# Reading a minibinder's interface with a Sphingomonas SGNH/GDSL hydrolase

Target, an SGNH/GDSL hydrolase family protein from Sphingomonas (possibly one domain of it): MLDCLLLGDSIATGIAAVLNAGGPICAVAARVGAGSGELAAQIAKAGPYPVTIVSMGTNDKRGSTGLDTNLANARMALGRARVLWVLPYDRRAAYSVTQVAFRFGDELIDLAGFATRDRIHPASYREVAAALPK

Starting binder, 85 residues: MIRIKIDLGKKYREVYLRHKEKIDKILKKVAEKVKENPEKEILELWKLKLNEKTYAKLAVLAEKRDGEIVIEKLDIFVKKRKKSQ

Backbone model:
């Protein structure tokens, strides 16, 4: 990846650390603990990138009605970017992210296929980064 | 025997009914996964050819609730196939 943006939460920051280990490849607008309501501000601050990786959902309250709306609005703001969604371990949040990914024809990677140390974070961000679609 | 319950939104009813046999096979496979993992919510993502020009992506959220297997959510996203046939 040559020109990319990481948005979202701590999972995005962990992925970004691996991707940028050999030098800056991706811009990072993600914040540890971020909920979906922050995505609009992250996008506005970062500006446009041809490839954007988004991790979101784990910090939204279960049963929240804002997640779906915030994800859709964020996706519309990303426009023509190639978007890759990282599905959280929480299956209801992952379902919401899947809906926006399918609606807009985006790509996704599901953390549920990777070992976790606390049911929120993957045990190895290196494994997750290596499995990102090219 | 565990009963499968489906909460299908109105907007997908026609597509579901038109392709019911194929979709029911997928839902039964999801139910088997729930049976194997009864304490987990299961998210299943499927791609289903509908005809020569279209396919569907399915997102299925399911769990075991009150002794029954419940398909809590089923979304069907009809897409055009990009390649000429």
């Amino acid at each position: 990846m040559l020109d990319c943006l990481l948005l979202g939460d701590s999972i995005a920051t962990g992925i970004a650390a691996v991707l940028n280990a050999g030098g800056p490849i991706c811009a990072v607008a993600a914040r540890v603990g971020a909920g979906s309501g922050e995505l609009a501000a992250q996008i506005a601050k970062a500006g446009p990138y041809p490839v954007t990786i988004v991790s979101m959902g784990t910090n939204d309250k279960r049963g929240s009605t804002g997640l779906d709306t915030n994800l859709a609005n964020a996706r519309m703001a990303l426009g023509r970017a190639r978007v890759l969604w990282v599905l959280p371990y929480d299956r209801r949040a992952a379902y919401s992210v899947t809906q926006v990914a399918f609606r807009f024809g985006d790509e996704l990677i599901d953390l549920a296929g990777f070992a976790t140390r606390d049911r929120i974070h993957p045990a190895s961000y290196r494994e997750v980064a290596a499995a990102l679609p090219k | 025997m565990i009963r499968i319950k489906i909460d299908l939104g109105k907007k997908y009813r026609e597509v579901y009914l038109r392709h019911k046999e194929k979709i029911d096979k997928i839902l039964k496979k999801v139910a088997e996964k729930v049976k194997e993992n009864p304490e987990k919510e299961i998210l299943e993502l499927w791609k289903l050819k509908l005809n020569e020009k279209t396919y569907a992506k399915l997102a299925v959220l399911a769990e075991k609730r009150d002794g029954e297997i419940v398909i809590e959510k089923l979304d069907i996203f009809v897409k055009k196939r990009k390649k000429s046939q």

The site centred on a helical stretch of the target carrying R91, R92, A94, Y95, T98, Q99, F102 and R103, with loop residues R62 and D90 nearby. The binder faced it with strands 2, 3 and 4, and this starting design was the first baseline. All structures were predicted, and each effect came from comparing modelled interfaces, with nothing measured.

## 1. D75H

Binder D75, on strand 4, hydrogen-bonded to target Y95 and Q99. With histidine there, predicted binding was about the same, and the baseline stood. H75 rested against both residues without the hydrogen bonds, while several binder contacts with target F102 lapsed. Those bonds appeared dispensable, perhaps because ring packing compensated.

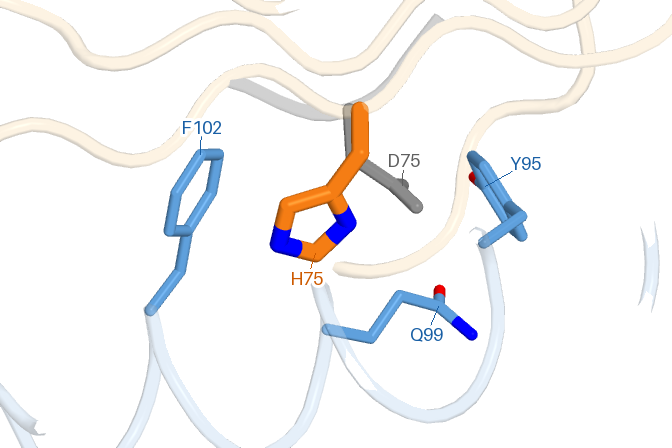
D75H beside target Y95, Q99 and F102, with the old side chain gray, the new one orange and target residues blue. The close-ups each come from a single predicted structure, whose polar contacts are dashed; a bond that most other predictions lack is treated as absent in the text.

## 2. K57I and A59F

On binder strand 3, K57 lay against target F102, and A59 against Y95 and F102. The pair was predicted to impair binding and was dropped. I57 still touched F102, and F59 reached target Y95, T98 and F102, adding a backbone hydrogen bond with Y95. However, binder L45 lost F102 and binder K79 lost its bond to the target R103 backbone. The larger ring may have displaced its neighbours, though neither change was isolated.

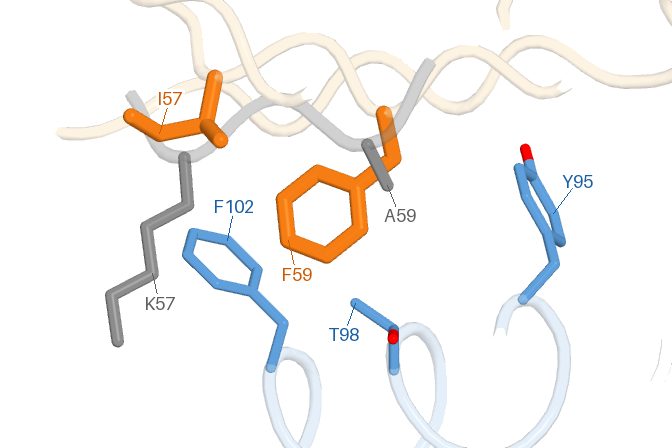
A59F and K57I with target Y95, T98 and F102.

## 3. L61F

Binder L61, on strand 3, packed against target R91, R92 and Y95. The phenylalanine mutant was more likely to bind, by the model, and became the baseline. F61 kept the same partners, and its broad ring probably covered the arginine stems and tyrosine better. Binder R65 also no longer sat near the like-charged target R92, although binder K79 lost its bond to the R103 backbone.

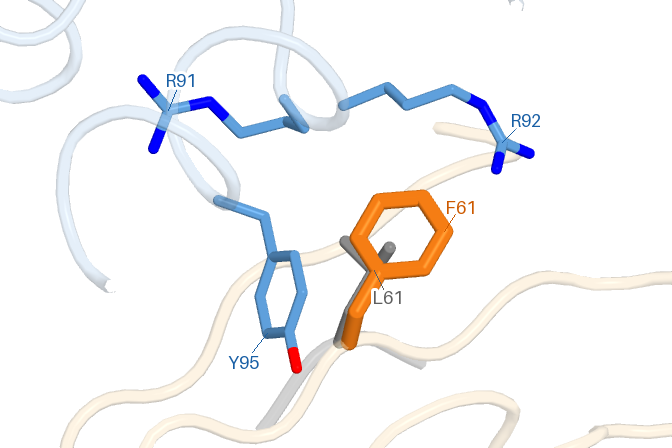
L61F with target R91, R92 and Y95.

## 4. E41M and K57I

Binder E41, on strand 2, formed salt bridges with target R62 and R92 and touched R91, close to the acidic D90. Binder K57 leaned on target F102. Together the changes were predicted to impair binding severely, and both were discarded. The model could not place the binder reliably. Methionine cannot form salt bridges, a plausible cause, but K57I may have contributed.

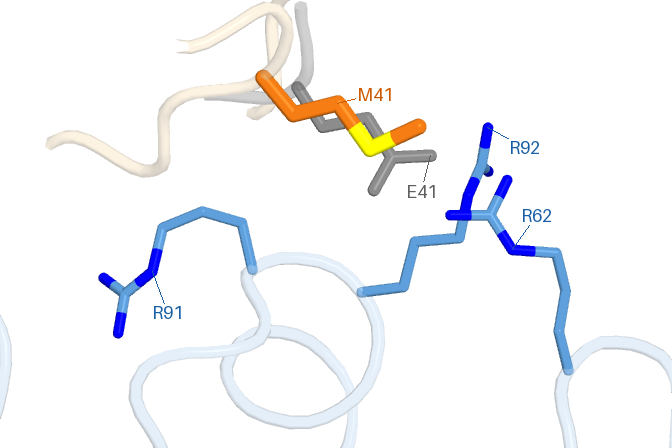
E41M with target R62, R91 and R92.

## 5. L43Q and F61M

Binder L43, on strand 2, contacted target A94 and Y95, while binder F61 covered R91, R92 and Y95. By the model, this mutant was far less likely to bind, so the baseline held. No dependable arrangement emerged. A polar amide on a nonpolar patch and the loss of the ring could each have weakened the packing around Y95.

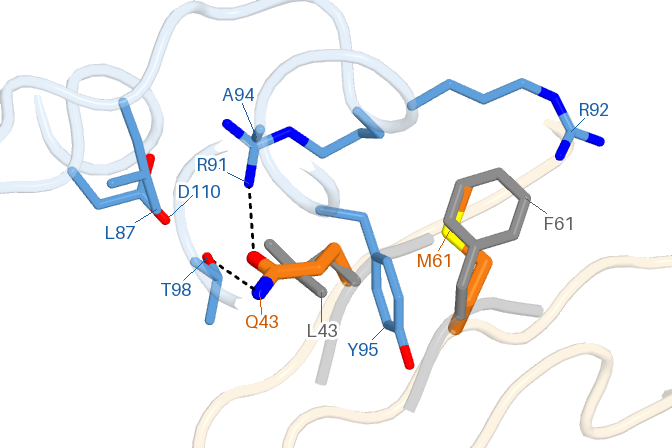
L43Q and F61M with target L87, R91, R92, A94, Y95, T98 and D110.

## 6. E41K and L45A

Binder E41 paired with target R62 and R92, and binder L45, also on strand 2, lay against T98 and F102. Predicted binding fell sharply, and neither change was kept. The binder's position became uncertain. Lysine would face positive arginines and alanine would remove hydrophobic bulk, but their separate costs were unknown.

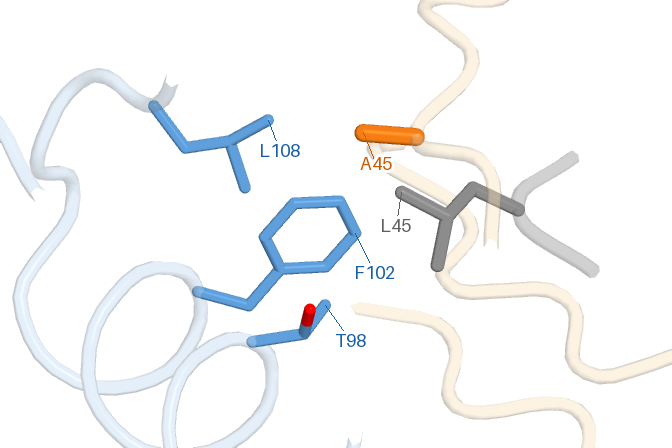
L45A with target T98, F102 and L108.

## 7. I2V and Y12V

Neither binder I2, on strand 1, nor Y12, in helix 1, touched the target consistently. The two valines were predicted to improve binding and entered the baseline. Both also stayed clear of the target, while binder A59 lost target F102 and binder D75 lost a hydrogen bond to Y95. The contacts did not explain the gain, and neither valine could be credited alone.

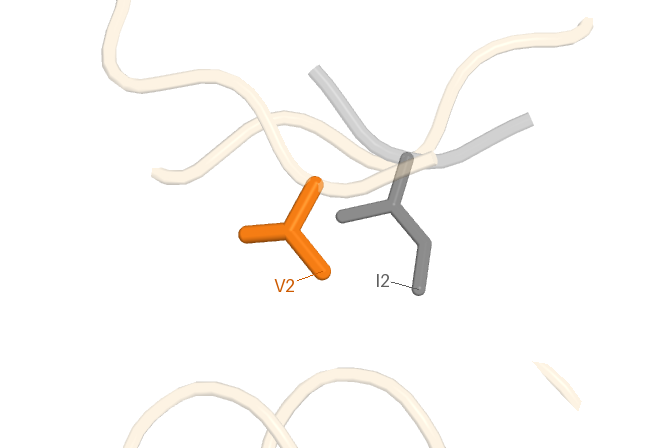
I2V, with no target residue near enough to draw.

## 8. L43V and E63S

Binder L43 now touched target R91, A94 and Y95, and binder E63, on strand 3, formed a salt bridge with R92. The double mutant was much less likely to bind, by the model, and was set aside. V43 missed A94, S63 made no lasting contact, and binder E41 and E72 also lost their bridges to target R92. Losing the whole acidic cluster's hold on that arginine probably mattered, alongside the thinner packing.

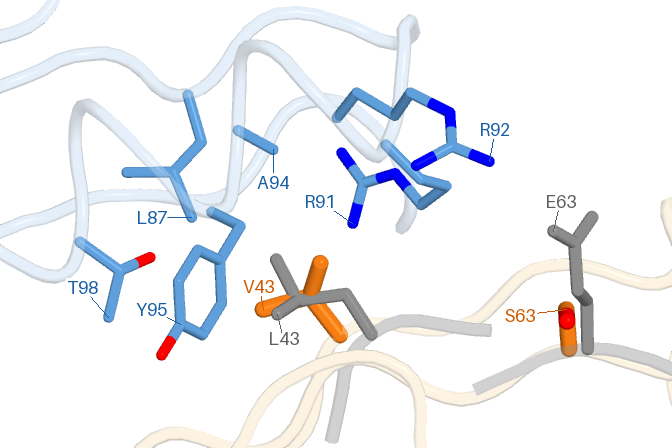
L43V and E63S with target L87, R91, R92, A94, Y95 and T98.

## 9. E41D and A59W

Binder E41 bridged target R62 and R92, and binder A59 touched only Y95. The model predicted a large impairment of binding, leaving the baseline in place. It found no trustworthy docking. Aspartate keeps the charge but has less reach, while tryptophan may have been too bulky. Crowding at binder position 59 would also fit mutant 2, though both tests involved a second change.

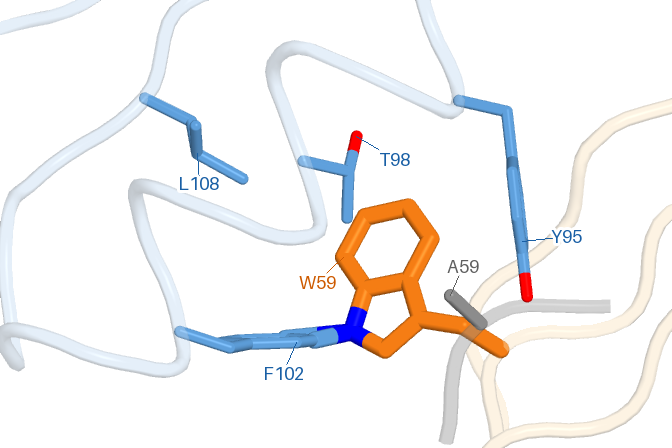
A59W with target Y95, T98, F102 and L108.

## 10. L45M and K73L

Binder L45 sat against target T98, F102 and L108. Binder K73, on strand 4, lay along Y95 near the like-charged R92. This pair was predicted to impair binding greatly and was not carried forward. With the complex poorly defined, no contacts could explain why. Staying hydrophobic at binder position 45 while removing a possible repulsion at 73 was evidently not enough.

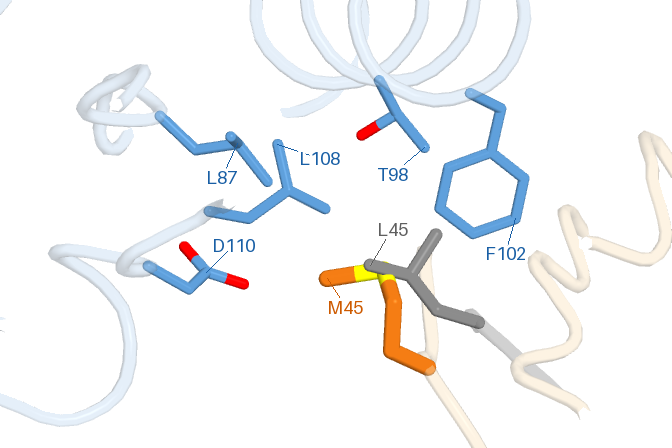
L45M with target L87, T98, F102, L108 and D110.

## 11. F61R

Binder F61 spanned target R91, R92 and Y95. Arginine made the binder far less likely to bind, by the model, so phenylalanine stayed. R61 still touched R92 and Y95 but lost R91, and binder E72 lost its salt bridge to R92. Placing a positive charge beside target R92 probably disturbed both packing and charge pairing.

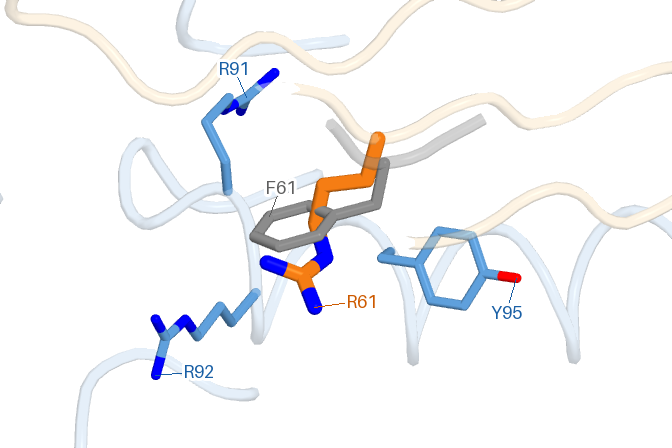
F61R with target R91, R92 and Y95.

## 12. E41P

Binder E41 held target R62 and R92 through salt bridges and rested on R91. Proline was predicted to impair binding and was rejected. P41 only grazed R91, and both bridges were gone. This single change supported a role for the glutamate, consistent with mutants 4, 6 and 9, although proline may also have distorted the strand.

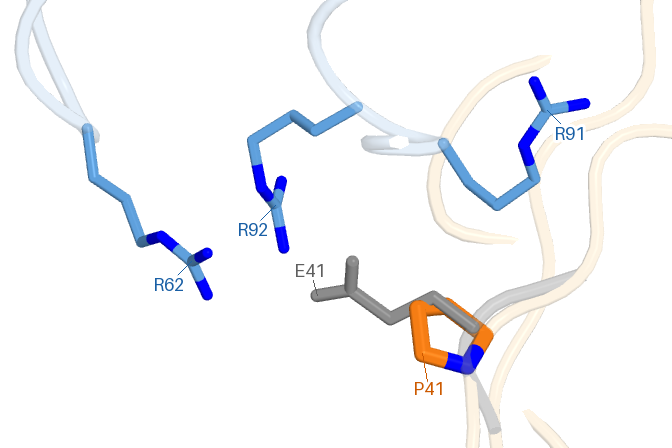
E41P with target R62, R91 and R92.

## 13. L43F

Binder L43 fitted against target R91, A94 and Y95. With phenylalanine, the modelled likelihood of binding dropped steeply, and the baseline was retained. F43 kept all these partners and added target T98. The extra contact may have reflected crowding, with a rigid ring fitting poorly where leucine had sat.

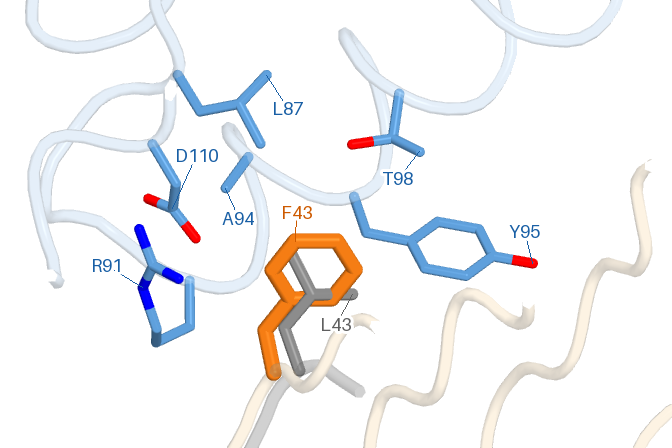
L43F with target L87, R91, A94, Y95, T98 and D110.

## 14. L43V

Valine alone replaced binder L43, the neighbour of target R91, A94 and Y95. The mutant was less likely to bind, by the model, and was not kept. V43 again fell short of A94, suggesting that this spot needed leucine's reach without phenylalanine's bulk. The loss was milder than in mutant 8, which had the same baseline, implying that E63S had added a cost there.

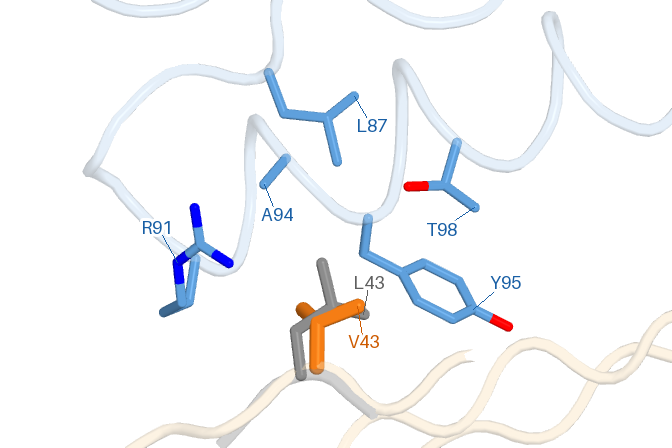
L43V with target L87, R91, A94, Y95 and T98.

## 15. R81Y

Binder R81, in a loop, had no persistent contact with the target. Tyrosine was predicted to improve binding, and this mutant became the baseline. Y81 made no regular contact either, so the interface offered no direct explanation. Reducing positive charge opposite an arginine-rich site was one untested possibility.

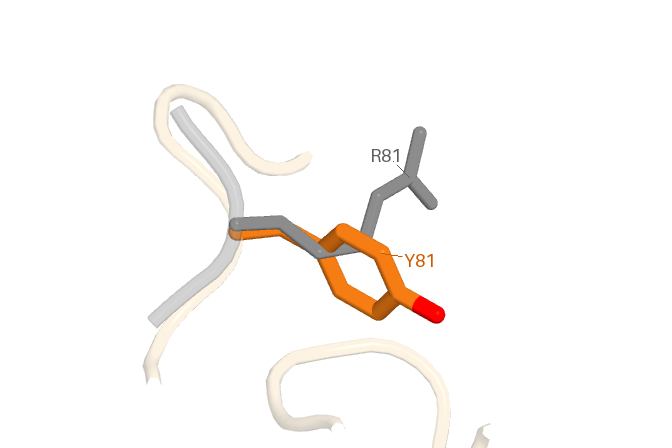
R81Y, with no target residue near enough to draw.

## 16. F61G

Binder F61 lay over target R91, R92 and Y95. A major impairment of binding was predicted for glycine, and the baseline remained. The binder no longer had a well-defined placement. Removing the side chain probably left a gap and loosened the strand, in keeping with this position's apparent preference for a large, uncharged ring.

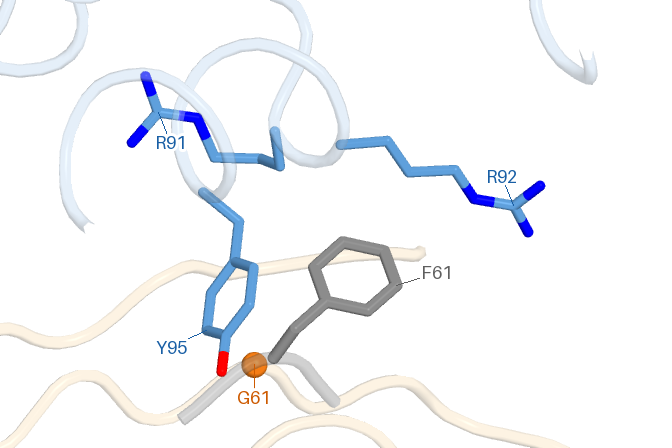
F61G with target R91, R92 and Y95.

## The best design and what the target wants

Mutant 15 was the best overall, carrying I2V, Y12V, L61F and R81Y: MVRIKIDLGKKVREVYLRHKEKIDKILKKVAEKVKENPEKEILELWKLKLNEKTYAKLAVFAEKRDGEIVIEKLDIFVKKYKKSQ

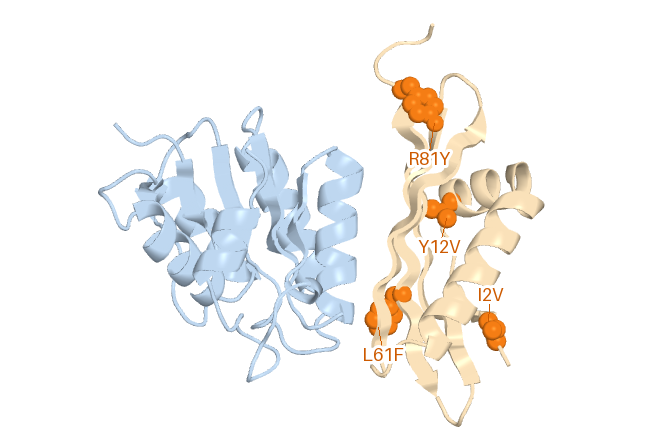
The final complex, with the target pale blue, the binder pale orange and side chains differing from the start as orange spheres.

Its interface was confidently modelled, and it was predicted to be far more likely to bind than the start. Only L61F changed a residue in steady contact with the target.

The predictions favored a closely fitted hydrophobic centre on the binder: phenylalanine at 61 over target R91, R92 and Y95, and leucine at 43 against R91, A94 and Y95. Binder L45, on target T98, F102 and L108, and the small A59, on Y95, also seemed worth keeping, though they were only changed in pairs.

Beside that centre, the predictions favored acidic partners for the target's arginines, with binder E41 bridging R62 and R92, and E63 and E72 also meeting R92. Binder position 75 tolerated histidine. Binder F77 and K79 contacted the F102 end of the target helix but, like E72, were never varied.

The predictions argued against arginine or glycine at binder position 61, valine or phenylalanine at 43, and stripping away the acids around target R92. Added bulk was favored only where it appeared to fit.